# Shaping a minibinder against a tautomerase domain helix

A glutamate projected from a helix of the target, a 4-oxalocrotonate tautomerase domain-containing protein from a Clostridiaceae bacterium. In the starting design, a 68-residue minibinder, a tyrosine and an arginine met this acidic side chain, while other binder residues lay along the helix and the loop beyond it. All structures and binding changes described here were computed, and none was measured.

Target sequence: MPVITIKSKDSERKPELQKFAEEISIKTGIAVSRIQVIAEYYSAEDFFTNNVHAIISISISEKNDKNTIQELMQACASIAAKHFSVEENQIAVTAYPVGTGYLFVNNHFI

Starting binder: SELERILEDNGALKVDDLVFLMYENPDGSMAYVIGYRESLEGYRFPDKAEYLAEAERLIREVERRNAQ

The two are predicted to dock like this:
């Protein structure tokens, strides 16, 4: 269950999150039902970056191999860049692999 | 059909540059989508049977091309 958190300054151009999730799904083949997308918007005084428009954090099970995780990271950067109308190099992405047994979903540790 | 079972069980199937999606919208309705990975274009179908027929056609076309 990937959890994608998109952090950016509060502005008029915001990603449409259901569309974002579907585009991620189209690009990667990960089912939409497995994707969670959260947008966090910050006031200007609470968001300082150097040539980065948005910062994306991905929580994803370590059961996914590195290539799969990196494909997801690249998809997030390109698709977010499209939604924000910026260059891909203005999107920073960090992946946080979640150890087996450290995700609690549907009343189960997975 | 085999395709219907796969999509009901997994919600997605990737075939070369195509992705076939089947998922529930927040309002409880179903989404039936044929996606093109390169363009990120998604084509929605209101009817499940029409969706599965077109998906089968495209998959057979990919299989035929790859068998050459």
């Amino acid at each position: 269950m990937p959890v994608i958190t998109i952090k950016s300054k509060d502005s008029e151009r915001k990603p449409e999150l259901q569309k974002f999730a579907e585009e991620i799904s189209i690009k990667t083949g990960i089912a939409v039902s497995r994707i969670q997308v959260i947008a966090e918007y910050y006031s200007a005084e609470d968001f300082f970056t150097n040539n980065v428009h948005a910062i994306i954090s991905i929580s994803i099970s370590e059961k996914n191999d590195k290539n799969t995780i990196q494909e997801l990271m690249q998809a997030c950067a390109s698709i977010a860049a499209k939604h924000f109308s910026v260059e891909e190099n203005q999107i920073a992405v960090t992946a946080y692999p979640v150890g087996t047994g450290y995700l609690f979903v549907n009343n189960h540790f997975i | 059909s085999e395709l219907e079972r796969i999509l009901e069980d997994n919600g997605a199937l990737k075939v070369d540059d195509l992705v076939f999606l089947m998922y529930e919208n927040p309002d409880g309705s179903m989404a039936y989508v044929i996606g093109y990975r390169e363009s990120l274009e998604g084509y929605r179908f209101p009817d499940k049977a029409e969706y599965l027929a077109e998906a089968e056609r495209l998959i057979r076309e990919v299989e035929r091309r790859n068998a050459q």

Each variant was made from the parent, meaning the best design up to that point, and every swap was in the binder.

## The binder loop and strands beside target I26 and K27

The first variant combined R37A and L40G. Binder R37, in a loop, had hydrogen-bonded to the backbone of target K27, and L40, on strand 4, had rested against target K27 and I79. The pair was predicted to enhance affinity, and this variant became the parent. A37 now lay against K27, both it and binder E38 formed backbone hydrogen bonds to that lysine, and G40 only grazed the target. Trimming the side chains may have let the loop settle closer, though this comparison could not divide the credit.

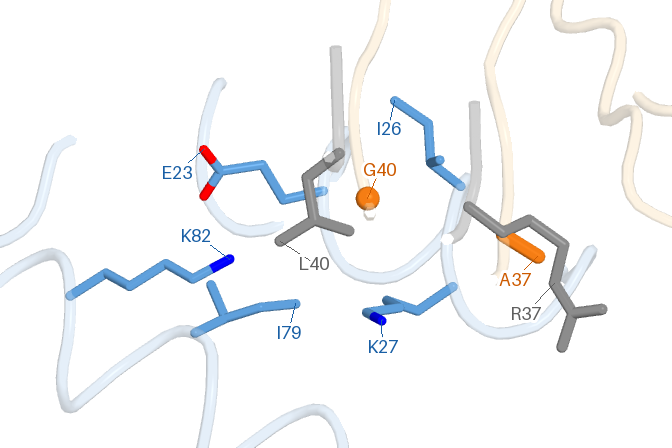
R37A and L40G near target E23, I26, K27, I79 and K82, with old side chains in gray, new ones in orange and target residues in blue. Here and below, any dashes link polar atoms that lie close in one sampled model; a bond that most other predictions lack is treated as absent in the text.

G35M and E38D changed a strand 3 glycine that skimmed target I26 and the loop glutamate whose backbone bonded to target K27. Relative to the parent, the variant was predicted to bind far worse. It could not be placed reliably on the target. Methionine may have lacked room beside I26, but the shortened acid could also have contributed.

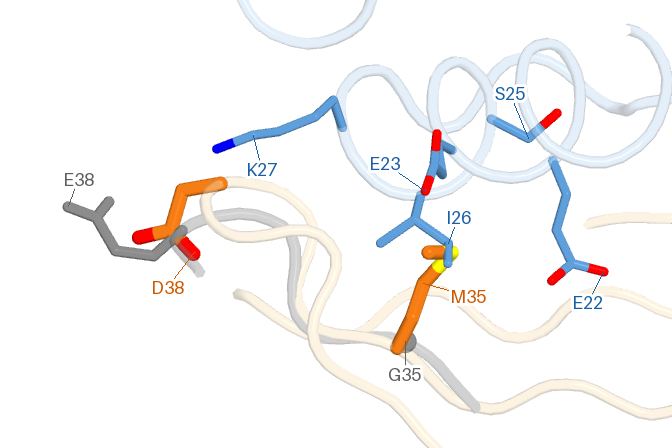
G35M and E38D laid onto the parent's pose, with target E22, E23, S25, I26 and K27.

Y36A removed a strand 3 ring that had only brushed target I26. Put simply, the binder was expected to stick less tightly. Alanine kept the same marginal contact, so the interface did not explain the loss. Perhaps the tyrosine supported the binder's own sheet.

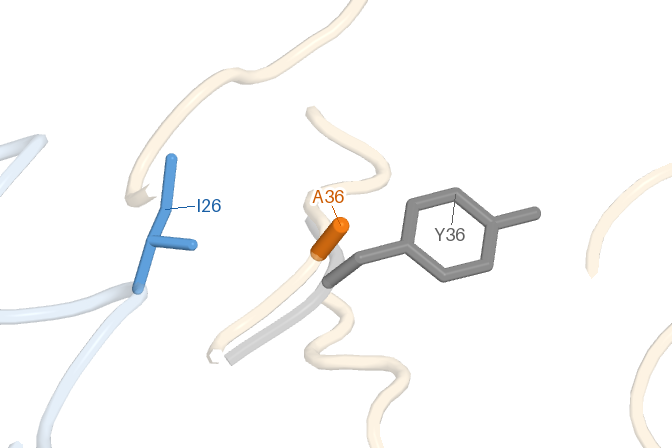
Y36A beside target I26.

## Strand 2 and the flanking loops

L21I and Y23W came together on strand 2. Binder L21 had leaned on target S25, while Y23 had hydrogen-bonded to target E22 and packed against E22 and V32. When both swaps entered the parent, modelled binding declined sharply. No dependable arrangement of the complex emerged. Isoleucine branches nearer the backbone, and tryptophan is larger and lacks the hydroxyl, so either could have spoiled the fit.

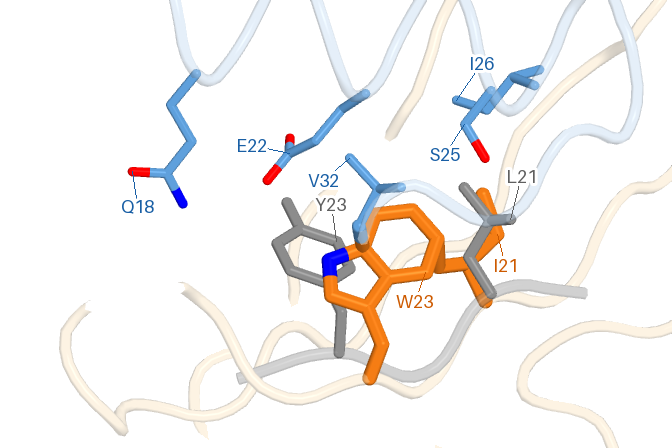
L21I and Y23W with target Q18, E22, S25, I26 and V32.

L21Q changed only the leucine that lay against target S25. The prediction was strongly unfavorable, and the binder's position became uncertain. Glutamine is similar in bulk but ends in a polar amide, which suggested that this spot needed leucine's nonpolar surface or its shape, even opposite a serine.

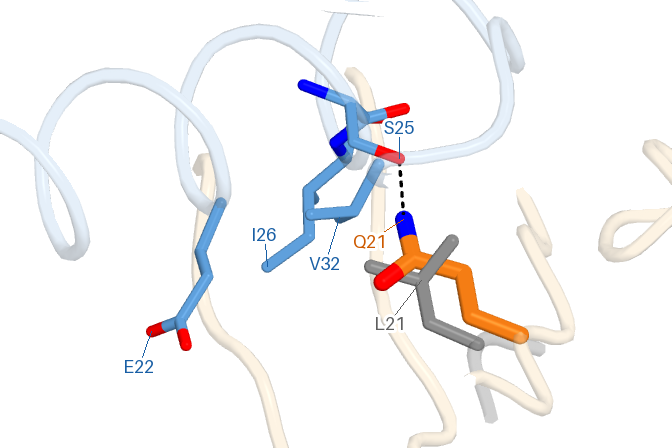
L21Q among target E22, S25, I26 and V32.

G11A and A37V enlarged a loop glycine at the fringe of target A31 and the alanine touching target K27. Introducing them greatly lowered predicted affinity and left no trustworthy contacts to inspect. Glycine permits backbone angles that alanine resists, and valine can crowd a tight turn, so either loop may have been strained.

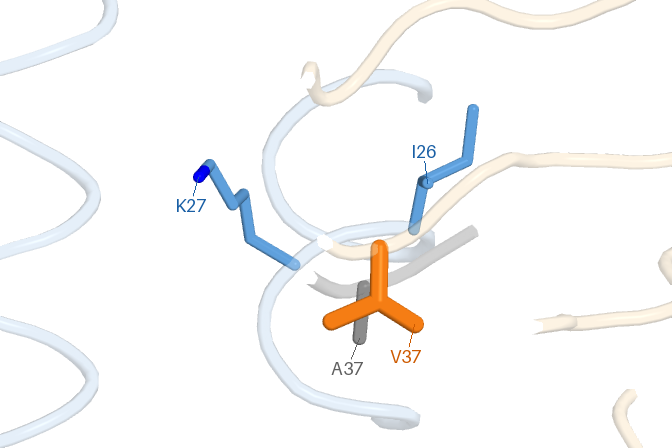
A37V beside target I26 and K27.

Y23F removed the hydroxyl from the ring that bonded to target E22, while A37D put an acid where alanine had met target K27. The pair was computed to be severely affinity-reducing, with no convincing placement on the target. A lost hydrogen bond was one plausible cause, and a carboxylate near the target's backbone oxygens was another.

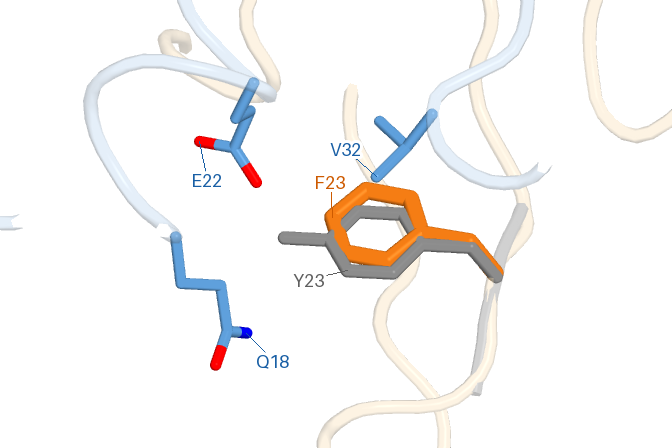
Y23F laid onto the parent's pose, with target Q18, E22 and V32.

A37R restored the original arginine in place of the alanine against target K27. The variant was predicted to bind about as well as the parent, so alanine stayed. Arginine kept the main-chain hydrogen bond, added a bond to the K27 backbone and formed a salt bridge with target E71. The cost of ordering and desolvating a long side chain may have cancelled these gains. Because this variant differed from the start only by L40G, it pointed to that swap as the source of the earlier improvement.

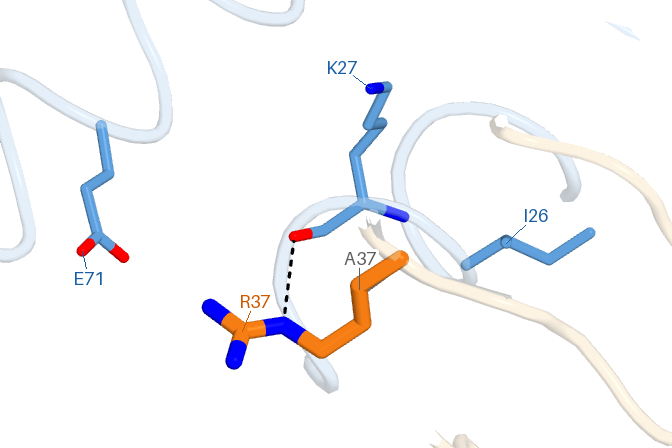
A37R with target I26, K27 and E71.

## The outer helix and the edge near target G29

E56A removed a charge from binder helix 2, where the glutamate had made no lasting contact with the target. In short, the binder was expected to stick much as before, and the swap was not kept. Alanine likewise made no stable contact, as suited a position away from the interface.

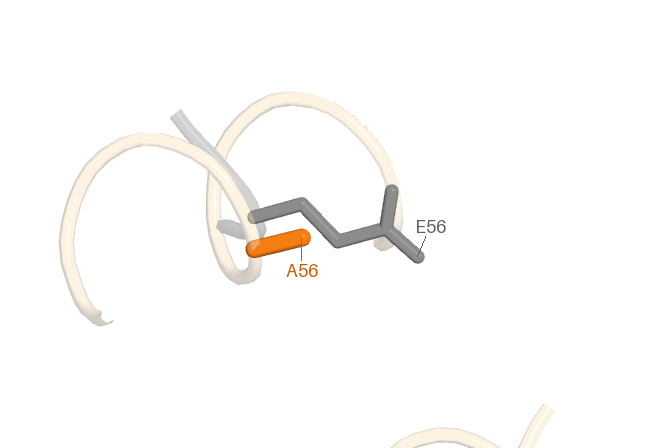
E56A, with no target residue near enough to be drawn.

V19R replaced a strand 2 valine that sat against target I26. With arginine in place, modelled binding held steady, and the parent kept valine. R19 preserved the packing and hydrogen-bonded to the I26 backbone, while binder K14 came against target G29. Here too, arginine's flexibility may have offset its added contacts.

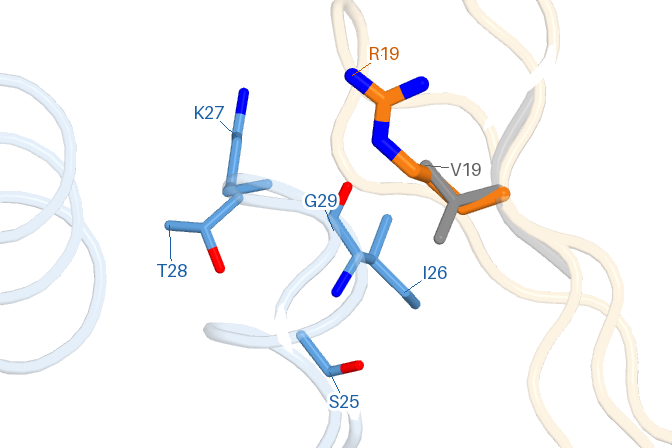
V19R with target S25, I26, K27, T28 and G29.

A12S and Y36H altered a strand 1 alanine resting on target A31 and the tyrosine at the edge of target I26. The computed effect was unfavorable. S12 still met A31 and added a hydrogen bond to the backbone of target G29, and H36 remained peripheral, but binder V33 lost its packing against target E22. As Y36A had also fared worse, losing the tyrosine was a reasonable suspect, although serine was never tested alone.

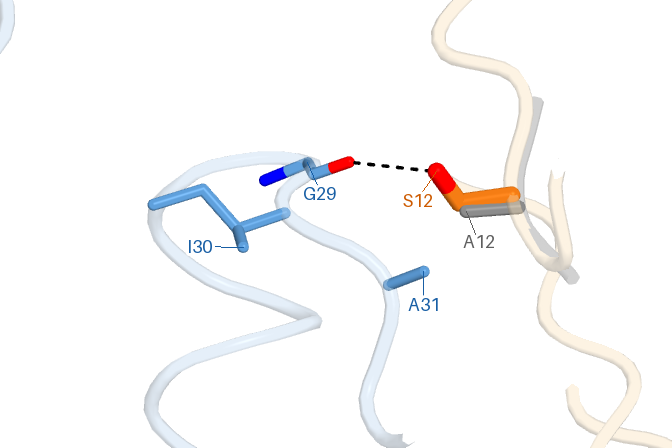
A12S beside target G29, I30 and A31.

## Along the helix from target E22 to K27

R44H replaced the strand 4 arginine that had formed a salt bridge with target E22. Introducing histidine raised predicted affinity, and the swap was carried into a new parent. H44 both hydrogen-bonded to E22 and packed against it. A compact ring may have covered the glutamate and supplied a polar partner while giving up less freedom of motion than arginine.

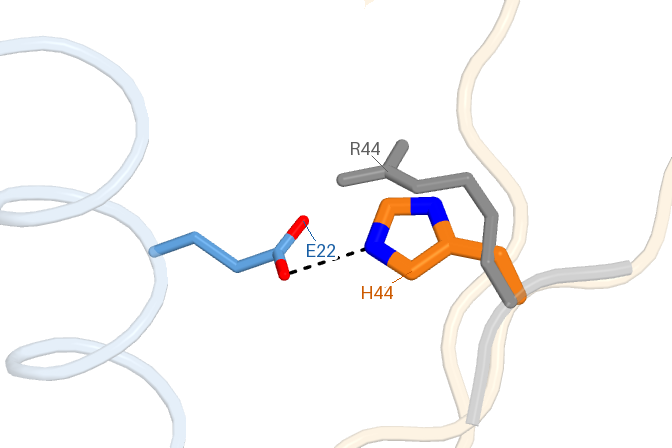
R44H facing target E22.

E38Y and E41A removed the loop glutamate that bonded through its backbone to target K27 and a strand 4 glutamate that scarcely reached target I26. The pair was predicted to be affinity-neutral and was set aside. Y38 retained the backbone bond and A41 stayed marginal, suggesting that neither acid had contributed much.

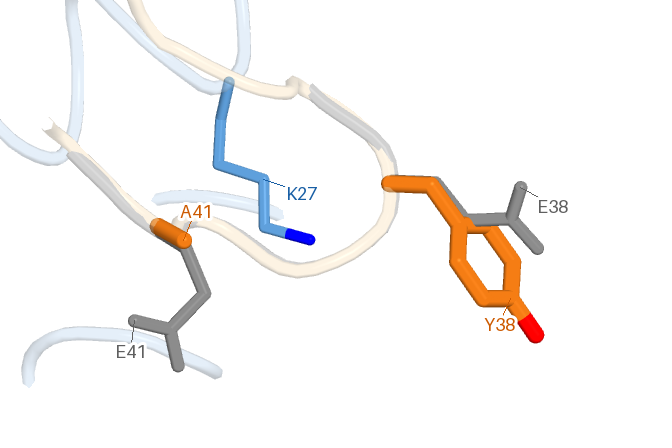
E38Y and E41A near target K27.

A37F put an aromatic ring on the loop alanine that packed and bonded against target K27. Compared with the parent, it was expected to bind far worse. Both the backbone bond and the packing persisted, so the contacts left the drop unexplained. Size alone was an unlikely cause, since arginine had been tolerated, but a rigid ring may have been harder to accommodate than a flexible chain.

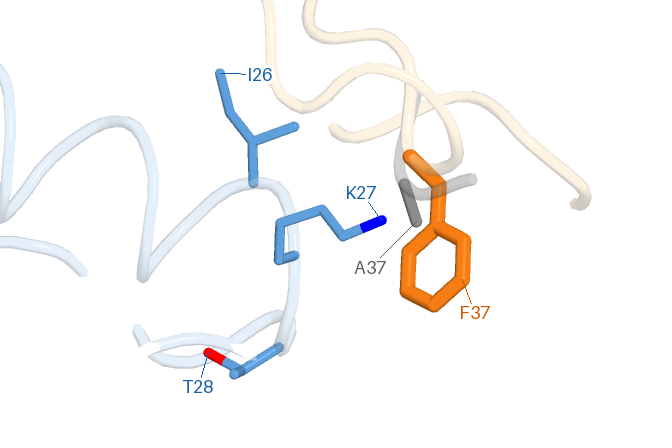
A37F with target I26, K27 and T28.

G11H and L21M changed the loop glycine that brushed target A31 and the leucine on target S25. In plain terms, the binder was predicted to stick much less tightly, and its docking could not be established. Every variant touching either position had suffered similarly, so lost glycine flexibility, lost leucine shape or both might have been responsible.

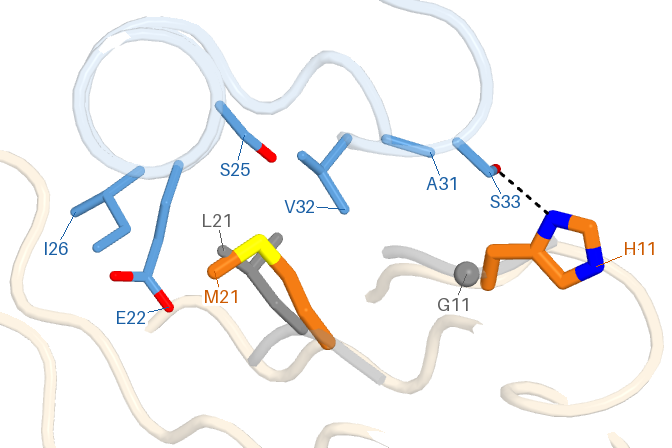
G11H and L21M with target E22, S25, I26, A31, V32 and S33.

E38Q neutralized the glutamate whose backbone bonded to target K27. When it was introduced, computed binding stayed about level, and the parent was unchanged. Glutamine kept that bond, as tyrosine had, which supported the idea that this position worked mainly through its main chain.

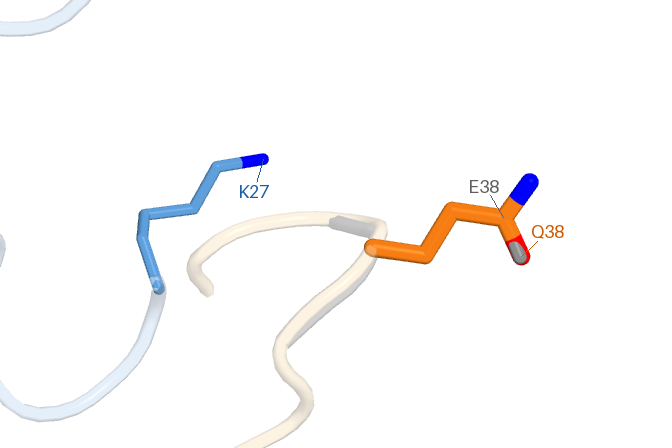
E38Q beside target K27.

V19T exchanged a methyl group for a hydroxyl on the valine packed against target I26. The predicted effect was favorable, and the swap was kept. T19 retained the packing and hydrogen-bonded to the I26 backbone. Binder K14 gained a bond to the backbone of target K27 and contact with target G29, and binder L21 reached I26, although binder A37 lost its backbone bond to K27. Arginine at position 19 had also bonded to I26 without benefit, so threonine's advantage probably lay in making that bond while keeping valine's compact, strand-favoring shape.

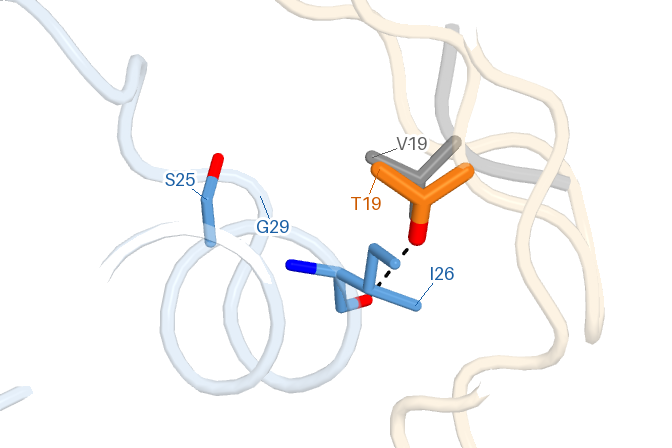
V19T with target S25, I26 and G29.

## The whole interface

The best design overall carried V19T, R37A, L40G and R44H. It was predicted to bind far better than the start, and its interface was modelled with confidence.

Final binder: SELERILEDNGALKVDDLTFLMYENPDGSMAYVIGYAESGEGYHFPDKAEYLAEAERLIREVERRNAQ

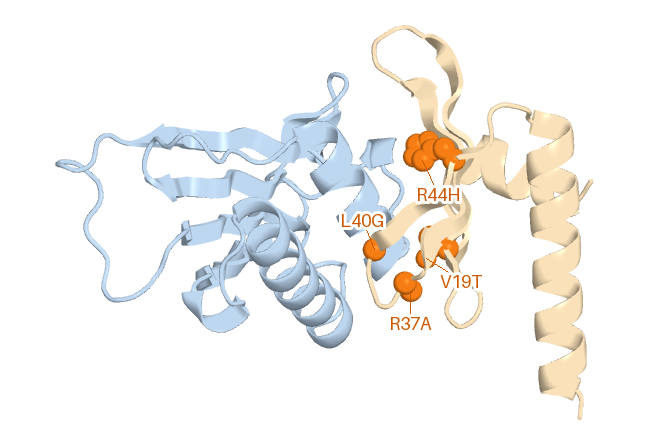
The final complex, with the target in pale blue, the binder in pale orange and side chains that differ from the start as orange spheres.

The predictions favored a binder that surrounded target E22 with rings able to pack and hydrogen-bond, Y23 and H44, with nonpolar V33 alongside. At target S25 and I26 they favored leucine at binder position 21 and a small, branched hydrogen-bond donor at 19. Near target K27 they favored glycine at 40 and accepted alanine or arginine at 37, while position 38 contributed its backbone and K14 reached the target's main chain. Binder A12 on target A31, and binder N25 and P26 at target Q18, completed the interface, though their individual worth was not tested.

The clearest things to avoid were glutamine at 21, phenylalanine at 37 and loss of the tyrosine at 36. Changes to binder G11, Y23 and G35 appeared only in pairs that fared very poorly, so keeping them was the cautious reading. Across the site, the predictions favored compact side chains fitted closely to the helix, and extra polar contacts from long arginines brought no computed gain.